How can a binder grip a surface where charged and nonpolar groups lie side by side? This site, on a GP-PDE domain-containing protein from Gammaproteobacteria, is mostly loops and mixes arginines and acidic residues with valine, proline and tryptophan. The binder is a nanobody. All structures and outcomes here come from computation, not experiment.

Target: MSASRLLSPLPDLIAQRGNAEEYPENTLPALRSALDLGARHVAFDVQLSADRQPVLLNDANLKRMTGLDRSALAMTWPQLAEVSVSEPDRFQQKYTDIGVPTLAQAVSLIGTHPAVTAFVEIKRASLRVFGADVVVRKICEVLKPVVRQCVLVSRDLAAVHHVRQISSYRVGWILSEYSNLSALKSEALVPDYLLCDQELLTDTSAQLWRGPWRWAILNVSSREAAAQLAARGARLVATTAYRKVLREFKSNAP

Starting nanobody: EVQLVESGGGLVQPGGSLTLSCAASGFIYDIPYMAWYRQAPGKKRELVAGVSDDGGTNYMDSVKGRFTISRDNAKNSVYLQMNSLRAEDTAVYYCAAYTRDGFLRTLGYWGQGTLVTVSS

Modelled complex:
Amino acid sequence: MSASRLLSPLPDLIAQRGNAEEYPENTLPALRSALDLGARHVAFDVQLSADRQPVLLNDANLKRMTGLDRSALAMTWPQLAEVSVSEPDRFQQKYTDIGVPTLAQAVSLIGTHPAVTAFVEIKRASLRVFGADVVVRKICEVLKPVVRQCVLVSRDLAAVHHVRQISSYRVGWILSEYSNLSALKSEALVPDYLLCDQELLTDTSAQLWRGPWRWAILNVSSREAAAQLAARGARLVATTAYRKVLREFKSNAP
Amino acid sequence: EVQLVESGGGLVQPGGSLTLSCAASGFIYDIPYMAWYRQAPGKKRELVAGVSDDGGTNYMDSVKGRFTISRDNAKNSVYLQMNSLRAEDTAVYYCAAYTRDGFLRTLGYWGQGTLVTVSS
């Protein structure tokens, strides 16, 4: 018997930005759809408006999600509340009447599903504009009703450290490189999670760095890749193609 | 709370072997990761080896092939088999166990340390 039969079959699956396959990413419909499909893990991105309202957005500029060539970080919440999210490059005019969600709206939804873990990404664009202390404090304040369900994650190591220092949230660091230096920084930080894009894992046979952290590997689009990553130590994988990958997870086909 | 008791340190000749043991006791729900660290005089504490609750291990480069970490989940114990010992392995060795608190955050506990001296 090979050692591969002793390893975990499949990792847990994160619905990245909700069910982004079928709905505009980072919207309440996308999150609700993932939850209706039984997702136990969701992820979404948070930016601040000009008046410091936390909202769900990956890009600081609204062009991709709304067609409007403006920075959300330069708009007040009343201005953002008038903007429709259609994600026109993917969905054309299929979705009307979907707004930019506030983080508070996402909190209300997540709170009705107490078994769900939410990975909340703090974006570097907002950190640069408003400073880490402002961004982190505001997000932590809004997430408070669901503190036990949240993992706060960022590519910005200093922001992750700041969350750890001022709050009780679990934290994760999203790597920009898979290197000896990143490993040393991870040993110093001791985050609850390490996250990284699978494309950074160029040695496909190597075990992931062991530590007190759990690994979540991003942009994983197949059962086969997920199983191989689990054998290497990944506890979770994230996908924007949630229904497709979930279907493959449930299938026994070769 | 959680207490860690190390044993197995001592004086050994270069090329010799020692086994370090550490048992965690107290109120313990789970221990996702256990590790050995060491600190030589005048140096910073460094990770020597670690082992996850699923059996996965990691080692610092200078001990690979010479040291083996293992754990016994039923006893909440971790072991470090140290072979082919060198003078530079002389240090106080500390056991660490990482658990989770009531917010599921990672929380580390440490033993008092056990001295390993490699000398002829």
């Amino acid at each position: 018997m090979s050692a591969s039969r002793l390893l975990s079959p499949l990792p847990d699956l994160i619905a990245q930005r909700g069910n982004a396959e079928e709905y505009p990413e980072n919207t309440l419909p996308a999150l609700r759809s993932a939850l209706d499909l039984g997702a136990r893990h969701v992820a979404f991105d948070v930016q601040l408006s000009a008046d410091r309202q936390p909202v769900l957005l990956n890009d600081a500029n609204l062009k991709r999600m709304t067609g409007l060539d403006r920075s959300a970080l330069a708009m007040t919440w009343p201005q953002l509340a008038e903007v429709s999210v259609s994600e026109p490059d993917r969905f054309q005019q299929k979705y009307t009447d979907i707004g930019v969600p506030t983080l508070a709206q996402a909190v209300s939804l997540i709170g009705t599903h107490p078994a769900v873990t939410a990975f909340v990404e703090i974006k570097r664009a907002s950190l640069r504009v408003f400073g880490a202390d402002v961004v982190v404090r505001k997000i932590c304040e809004v997430l408070k009703p669901v503190v036990r369900q949240c993992v706060l994650v960022s590519r910005d190591l200093a922001a992750v450290h700041h969350v750890r220092q001022i709050s009780s949230y679990r934290v994760g660091w999203i790597l920009s490189e898979y290197s000896n230096l990143s490993a040393l920084k991870s040993e110093a930080l001791v985050p609850d999670y390490l996250l990284c894009d699978q494309e950074l894992l160029t040695d496909t046979s190597a075990q992931l760095w062991r530590g007190p952290w759990r690994w979540a590997i991003l942009n994983v689009s197949s059962r086969e890749a997920a199983a191989q990553l689990a054998a290497r130590g990944a506890r979770l994988v994230a996908t924007t193609a949630y229904r497709k990958v979930l279907r493959e997870f449930k299938s026994n086909a070769p | 709370e959680v207490q860690l008791v190390e044993s197995g340190g001592g004086l050994v000749q270069p090329g010799g072997s020692l086994t370090l043991s550490c048992a965690a006791s107290g109120f313990i729900y789970d221990i996702p990761y256990m590790a050995w660290y060491r600190q030589a005089p005048g140096k910073k504490r460094e990770l020597v080896a670690g082992v996850s609750d699923d059996g996965g291990t990691n080692y610092m480069d200078s001990v690979k092939g010479r040291f083996t970490i293992s754990r016994d989940n039923a006893k909440n114990s971790v072991y470090l088999q140290m072979n082919s010992l060198r003078a530079e392995d002389t240090a106080v060795y500390y056991c660490a166990a990482y658990t989770r608190d009531g917010f599921l955050r990672t929380l580390g506990y440490w033993g008092q340390g056990t001295l390993v001296t490699v000398s002829s």

Numbering is sequential along each chain, not by an antibody scheme. Each step mutates the parent, the best nanobody so far.

## Step 1: R105S

Arg105 in CDR3 lies against target Ser168 and Arg170. What does serine do here?

Prediction: The mutation is expected to hurt badly, leaving no reliable binding pose. Arginine's reach, charge or both probably matter.

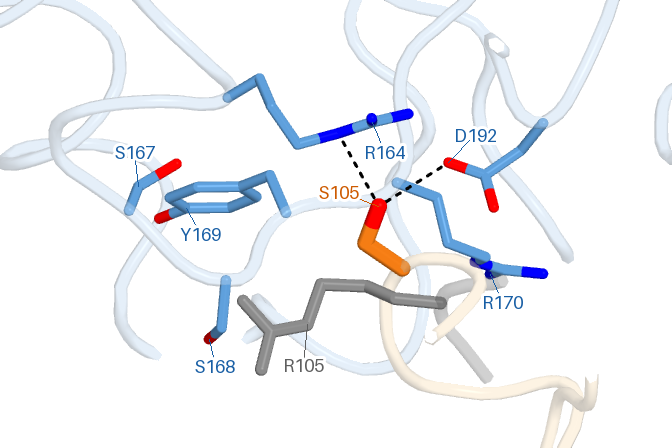
R105S near target Ser168 and Arg170, with the old side chain gray, the new one orange and target residues blue. Dashes in these pictures mark polar contacts in a single prediction; only those that persist from model to model count as bonds in the text.

## Step 2: Y98S

Tyr98 in CDR3 rests on target Val190 and Pro212. How does serine compare?

Prediction: Y98S is predicted to destabilize the complex severely, and the nanobody cannot be placed with confidence. Serine is probably too small and polar to cover this nonpolar patch.

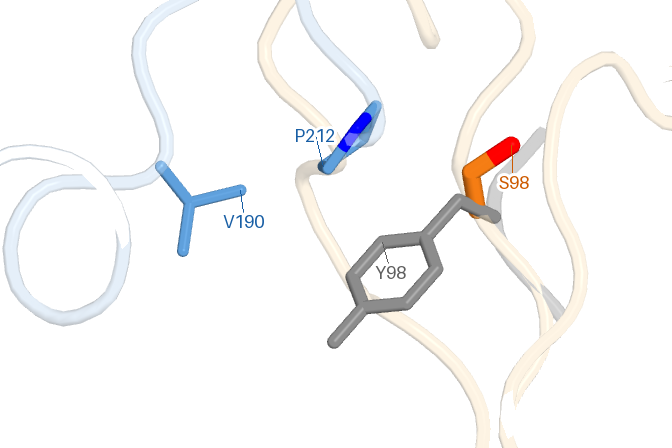
Y98S overlaid on the parent's pose, beside target Val190 and Pro212.

## Step 3: N58Y+R100Q+G102V

Asn58 in CDR2 touches target Arg210. In CDR3, Arg100 sits near the like-charged target Arg214, and Gly102 grazes target Arg148. What if all three change?

Prediction: The combination is predicted to weaken binding greatly. With no dependable pose, contacts cannot tell us which mutation is responsible.

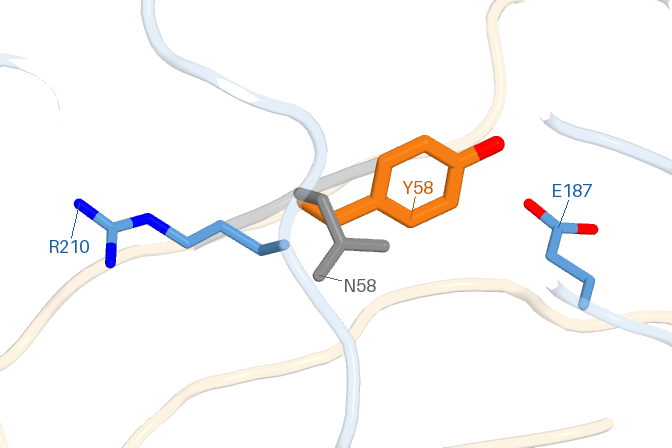
N58Y overlaid on the parent's pose, beside target Glu187 and Arg210.

## Step 4: D54R+R100G+G102Y

Asp54 in CDR2 forms a salt bridge with target Arg210. What follows from reversing its charge while again replacing binder Arg100 and Gly102?

Prediction: This set is predicted to be strongly deleterious, and no clear pose emerges. Turning an attraction into a repulsion is a plausible cause, though the CDR3 mutations may contribute.

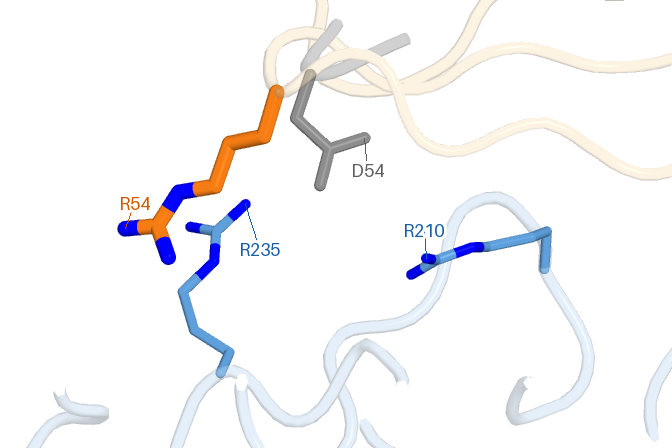
D54R near target Arg210 and Arg235.

## Step 5: Y33I+F103S

Tyr33 in CDR1 covers target Arg210, Gly211 and Pro212, while Phe103 in CDR3 leans on target Arg148. How do nonaromatic replacements fare?

Prediction: They are predicted to diminish binding sharply, leaving the pose uncertain. Either ring, or both, may supply a broad contact surface that the replacements lack.

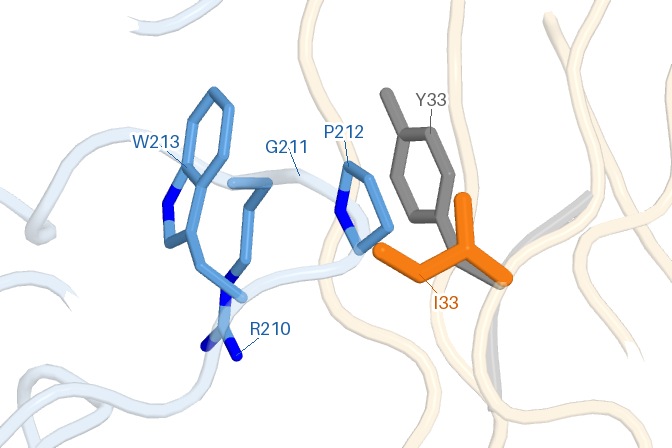
Y33I overlaid on the parent's pose, beside target Arg210, Gly211 and Pro212.

## Step 6: R100Y+G102R+G108D

In CDR3, Arg100 neighbors target Arg214, Gly102 brushes target Arg148, and Gly108 has no consistent partner. What does replacing them do?

Prediction: These mutations are expected to hurt greatly. No trustworthy pose remains to explain why. All three sets that replace binder Gly102 fare poorly, but each also replaces Arg100 and another residue.

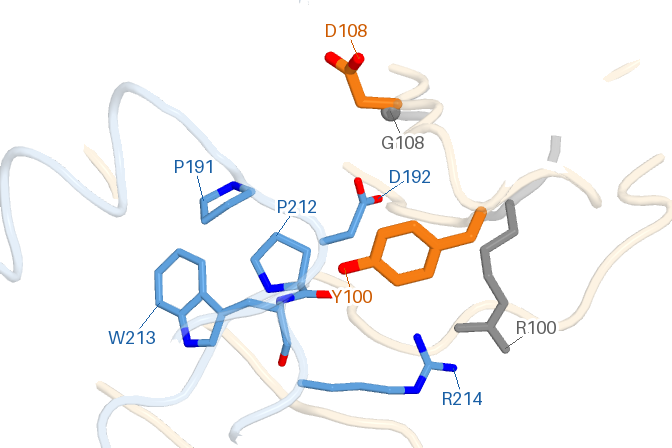
R100Y+G108D overlaid on the parent's pose, near target Asp192, Pro212 and Arg214.

## Step 7: Y33W+Y98F+L104G

Binder Tyr33 lies along target Arg210 to Pro212, and binder Tyr98 meets target Val190 and Pro212. Leu104 in CDR3 skims target Arg170 and Asp192. What comes of swapping both rings and removing the leucine side chain?

Prediction: The trio is predicted to strengthen binding and becomes the parent. All three positions keep their partners, but hydrogen bonds appear elsewhere: binder Tyr37 to the backbone of target Glu187, and binder Ser52 and Asn58 to target Arg210, the latter through its backbone. The nanobody may seat more closely, though no single mutation can take the credit.

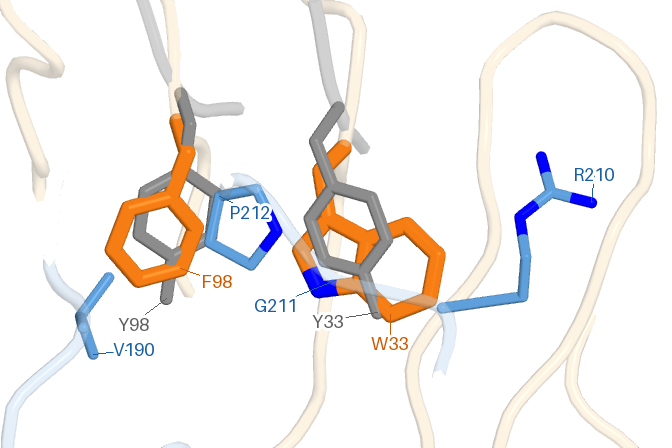
Y33W+Y98F beside target Val190, Arg210, Gly211 and Pro212.

## Step 8: R105E

Binder Arg105 rests against target Arg170. Would an opposite charge suit that neighbor?

Prediction: Glutamate is predicted to be highly deleterious, with no convincing pose. Target Asp192 is also nearby, so the spot may be less welcoming to acid than one neighbor suggests.

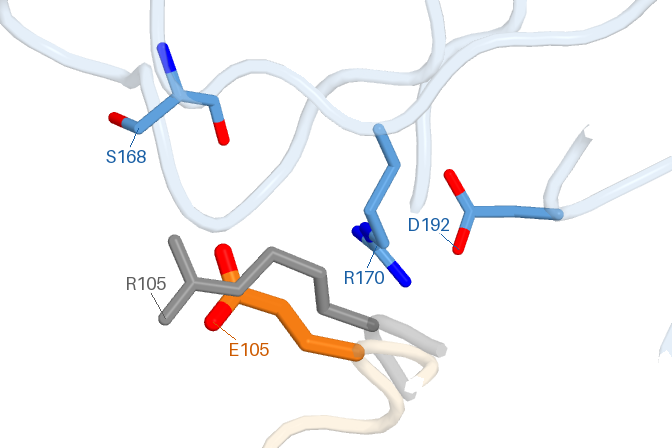
R105E near target Ser168, Arg170 and Asp192.

## Step 9: I28T+Y29S

Neither Ile28 nor Tyr29 in CDR1 makes lasting contact with the target. Do small polar replacements matter?

Prediction: The pair is expected to help and is carried forward. Neither new residue engages the target steadily, so contacts do not explain the gain.

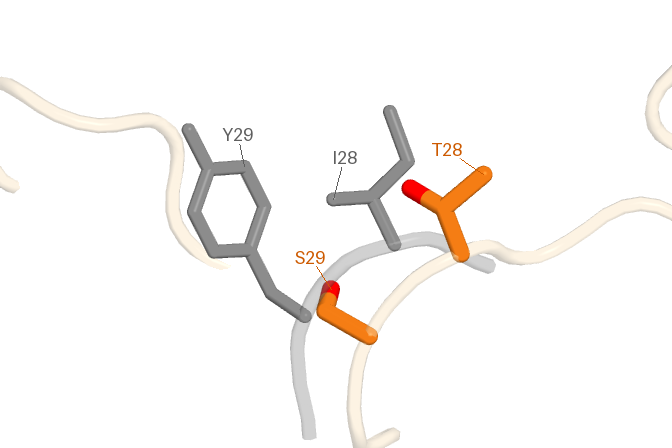
I28T+Y29S, with no target residue close enough to draw.

## Step 10: T28I+W33Y+G104L

Binder Thr28 has no steady partner, Trp33 covers target Arg210 to Pro212, and Gly104 grazes target Arg170 and Asp192. What if all three revert?

Prediction: Reversion is predicted to destabilize the complex markedly. Binder Tyr33 covers the same stretch and Leu104 now meets target Arg214, but binder Asn58 loses its hydrogen bond to the backbone of target Arg210. Since the binder retains Phe98, that bond may depend on Trp33 or Gly104.

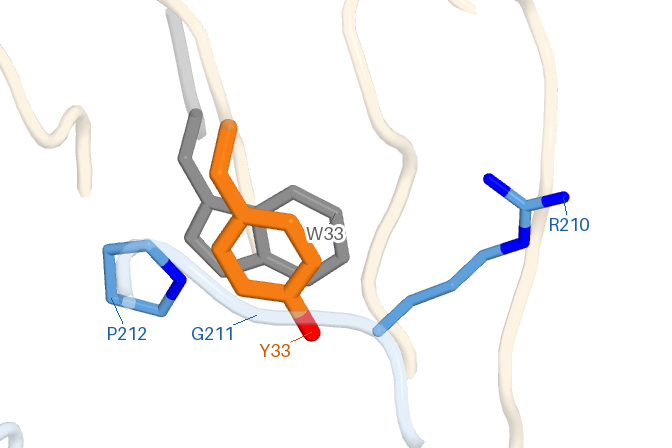
W33Y beside target Arg210, Gly211 and Pro212.

## Step 11: W33L+G56D

Binder Trp33 spans target Arg210 to Pro212, and Gly56 in CDR2 just reaches that arginine. How do leucine and aspartate fare?

Prediction: Together they are predicted to weaken binding severely, and the pose becomes unreliable. As in step 5, losing the ring at position 33 is a likely cause, but neither step isolates it.

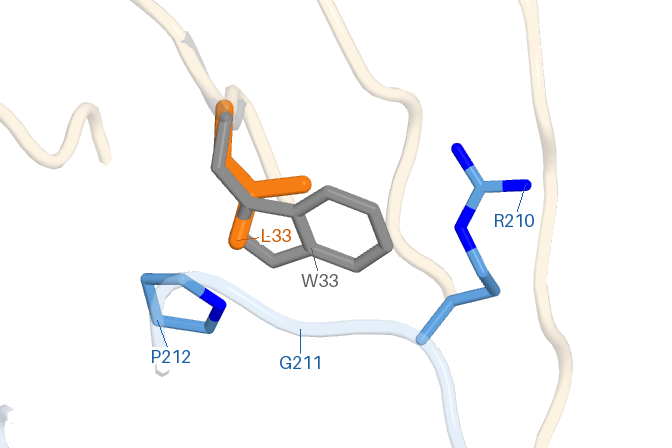
W33L overlaid on the parent's pose, beside target Arg210, Gly211 and Pro212.

## Step 12: G56D+F103E

Binder Gly56 brushes target Arg210. Binder Phe103 leans on target Arg148, and its backbone hydrogen-bonds to target Arg170. What do two acids do among these arginines?

Prediction: The pair is expected to hurt. Binder Asp56 contacts target Arg210 and Glu103 gains a salt bridge with target Arg148, but the backbone bond disappears. The bridge may not repay the loss of that bond and the ring, or the cost of stripping water from the acids.

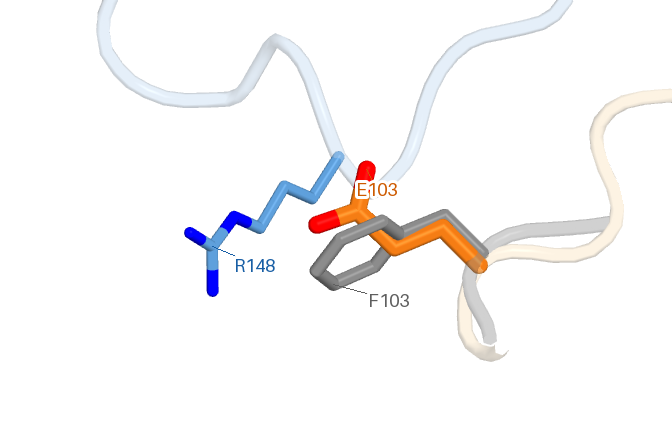
F103E beside target Arg148.

## Step 13: F98V+T106Y

Binder Phe98 sits on target Val190 and Pro212. Thr106 in CDR3 hydrogen-bonds to target Asp192 through both backbone and side chain. What if one shrinks and the other grows?

Prediction: This is predicted to diminish binding drastically, with no credible pose. Valine may leave the patch uncovered, echoing step 2, or tyrosine may crowd its neighbors.

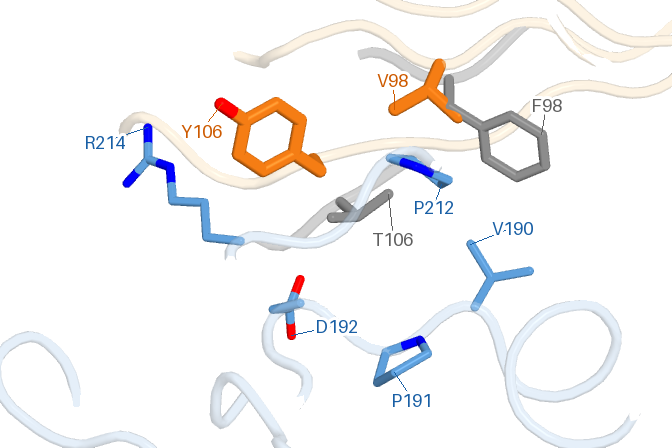
F98V+T106Y overlaid on the parent's pose, near target Val190, Asp192 and Pro212.

## Step 14: T106I

The hydroxyl of binder Thr106 bonds to target Asp192. What happens with isoleucine, similarly branched but nonpolar?

Prediction: T106I is predicted to boost binding and joins the parent. Ile106 gives up the side-chain bond, keeps the backbone one, and nestles against target Val190, Asp192 and Pro212. The added packing apparently outweighs the lost hydrogen bond.

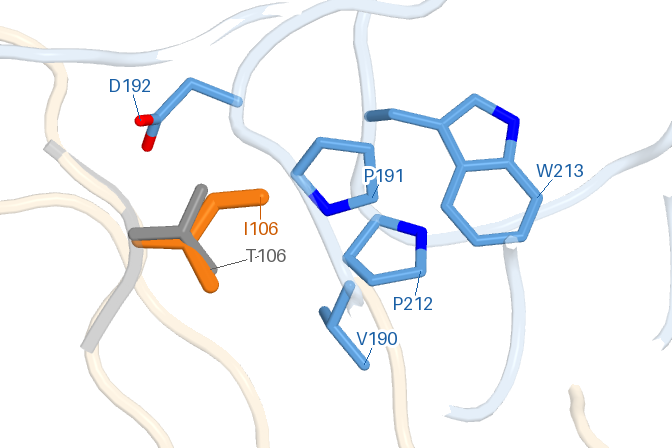
T106I beside target Val190, Asp192 and Pro212.

## Step 15: R100E

Binder Arg100 now hydrogen-bonds to the backbones of target Asp192 and Pro212 while lying against target Arg214. What does charge reversal do?

Prediction: R100E is predicted to be neutral, so the parent keeps arginine. Glu100 forms a salt bridge with target Arg214, which also bonds to the backbone of binder Gly104. However, the old arginine's hydrogen bonds vanish, and binder Ile106 loses touch with target Val190. Gains and losses seem to cancel.

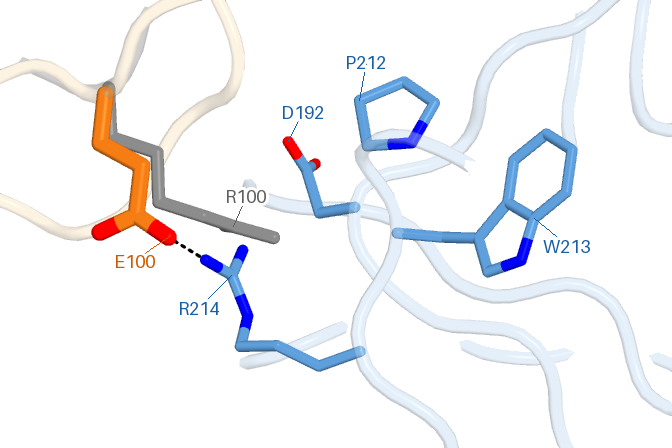
R100E near target Asp192, Pro212 and Arg214.

## Step 16: R105D

Binder Arg105 still contacts target Arg170. How does the shorter acid, aspartate, fare?

Prediction: It is expected to hurt severely, giving no well-defined pose. Serine, glutamate and aspartate together suggest that this position needs length, positive charge or both.

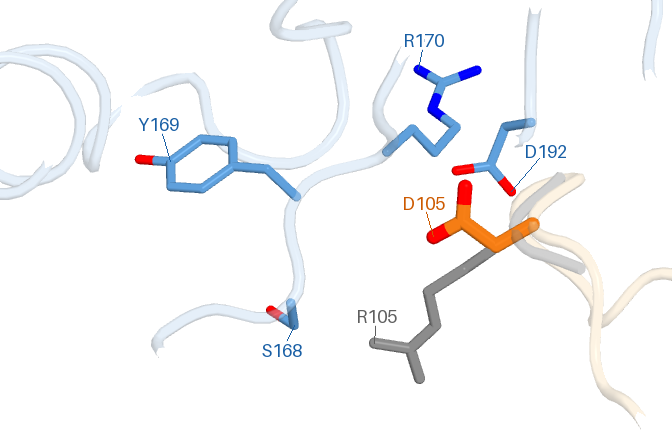
R105D overlaid on the parent's pose, near target Ser168, Arg170 and Asp192.

## Step 17: P32I+D53R

Pro32 in CDR1 and Asp53 in CDR2 lack stable target contacts. What do isoleucine and arginine bring?

Prediction: The pair is predicted to be beneficial and is kept. Binder Ile32 reaches target Pro212, while Arg53 finds no steady partner. Binder Arg100 loses its bond to the backbone of target Asp192, and Ile106 its contact with target Val190. The new nonpolar contact may compensate, though D53R could also contribute.

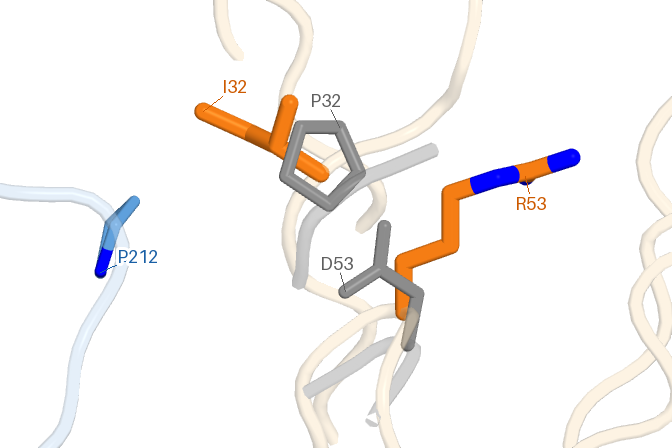
P32I+D53R with target Pro212.

## What this target wants

The best design carries I28T+Y29S+P32I+Y33W+D53R+Y98F+L104G+T106I and is predicted to bind far better than the starting nanobody.

Final nanobody: EVQLVESGGGLVQPGGSLTLSCAASGFTSDIIWMAWYRQAPGKKRELVAGVSRDGGTNYMDSVKGRFTISRDNAKNSVYLQMNSLRAEDTAVYYCAAFTRDGFGRILGYWGQGTLVTVSS

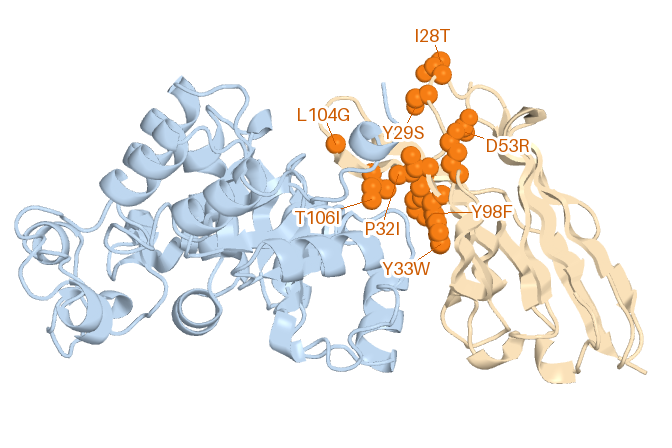
The final complex, with the target pale blue, the binder pale orange and side chains that differ from the start as orange spheres.

The predictions favor a nonpolar cluster around target Pro212: aromatic rings at binder positions 33 and 98, here tryptophan and phenylalanine, and isoleucines at 32 and 106. They also favor keeping binder Phe103 against target Arg148, and binder Arg105, which ends up hydrogen-bonded to the backbone of target Ser168. Binder Tyr37, Leu47 and Asn58 engage target Glu187, and Asn58 also holds the backbone of target Arg210. Position 100 accepts arginine or glutamate.

The predictions disfavor serine or acids at 105 and serine at 98. Combinations that remove a ring at 33, 98 or 103, replace binder Gly102 or reverse the charge of binder Asp54 also fare poorly. Despite the site's many arginines, no step that adds an acid is predicted to strengthen binding.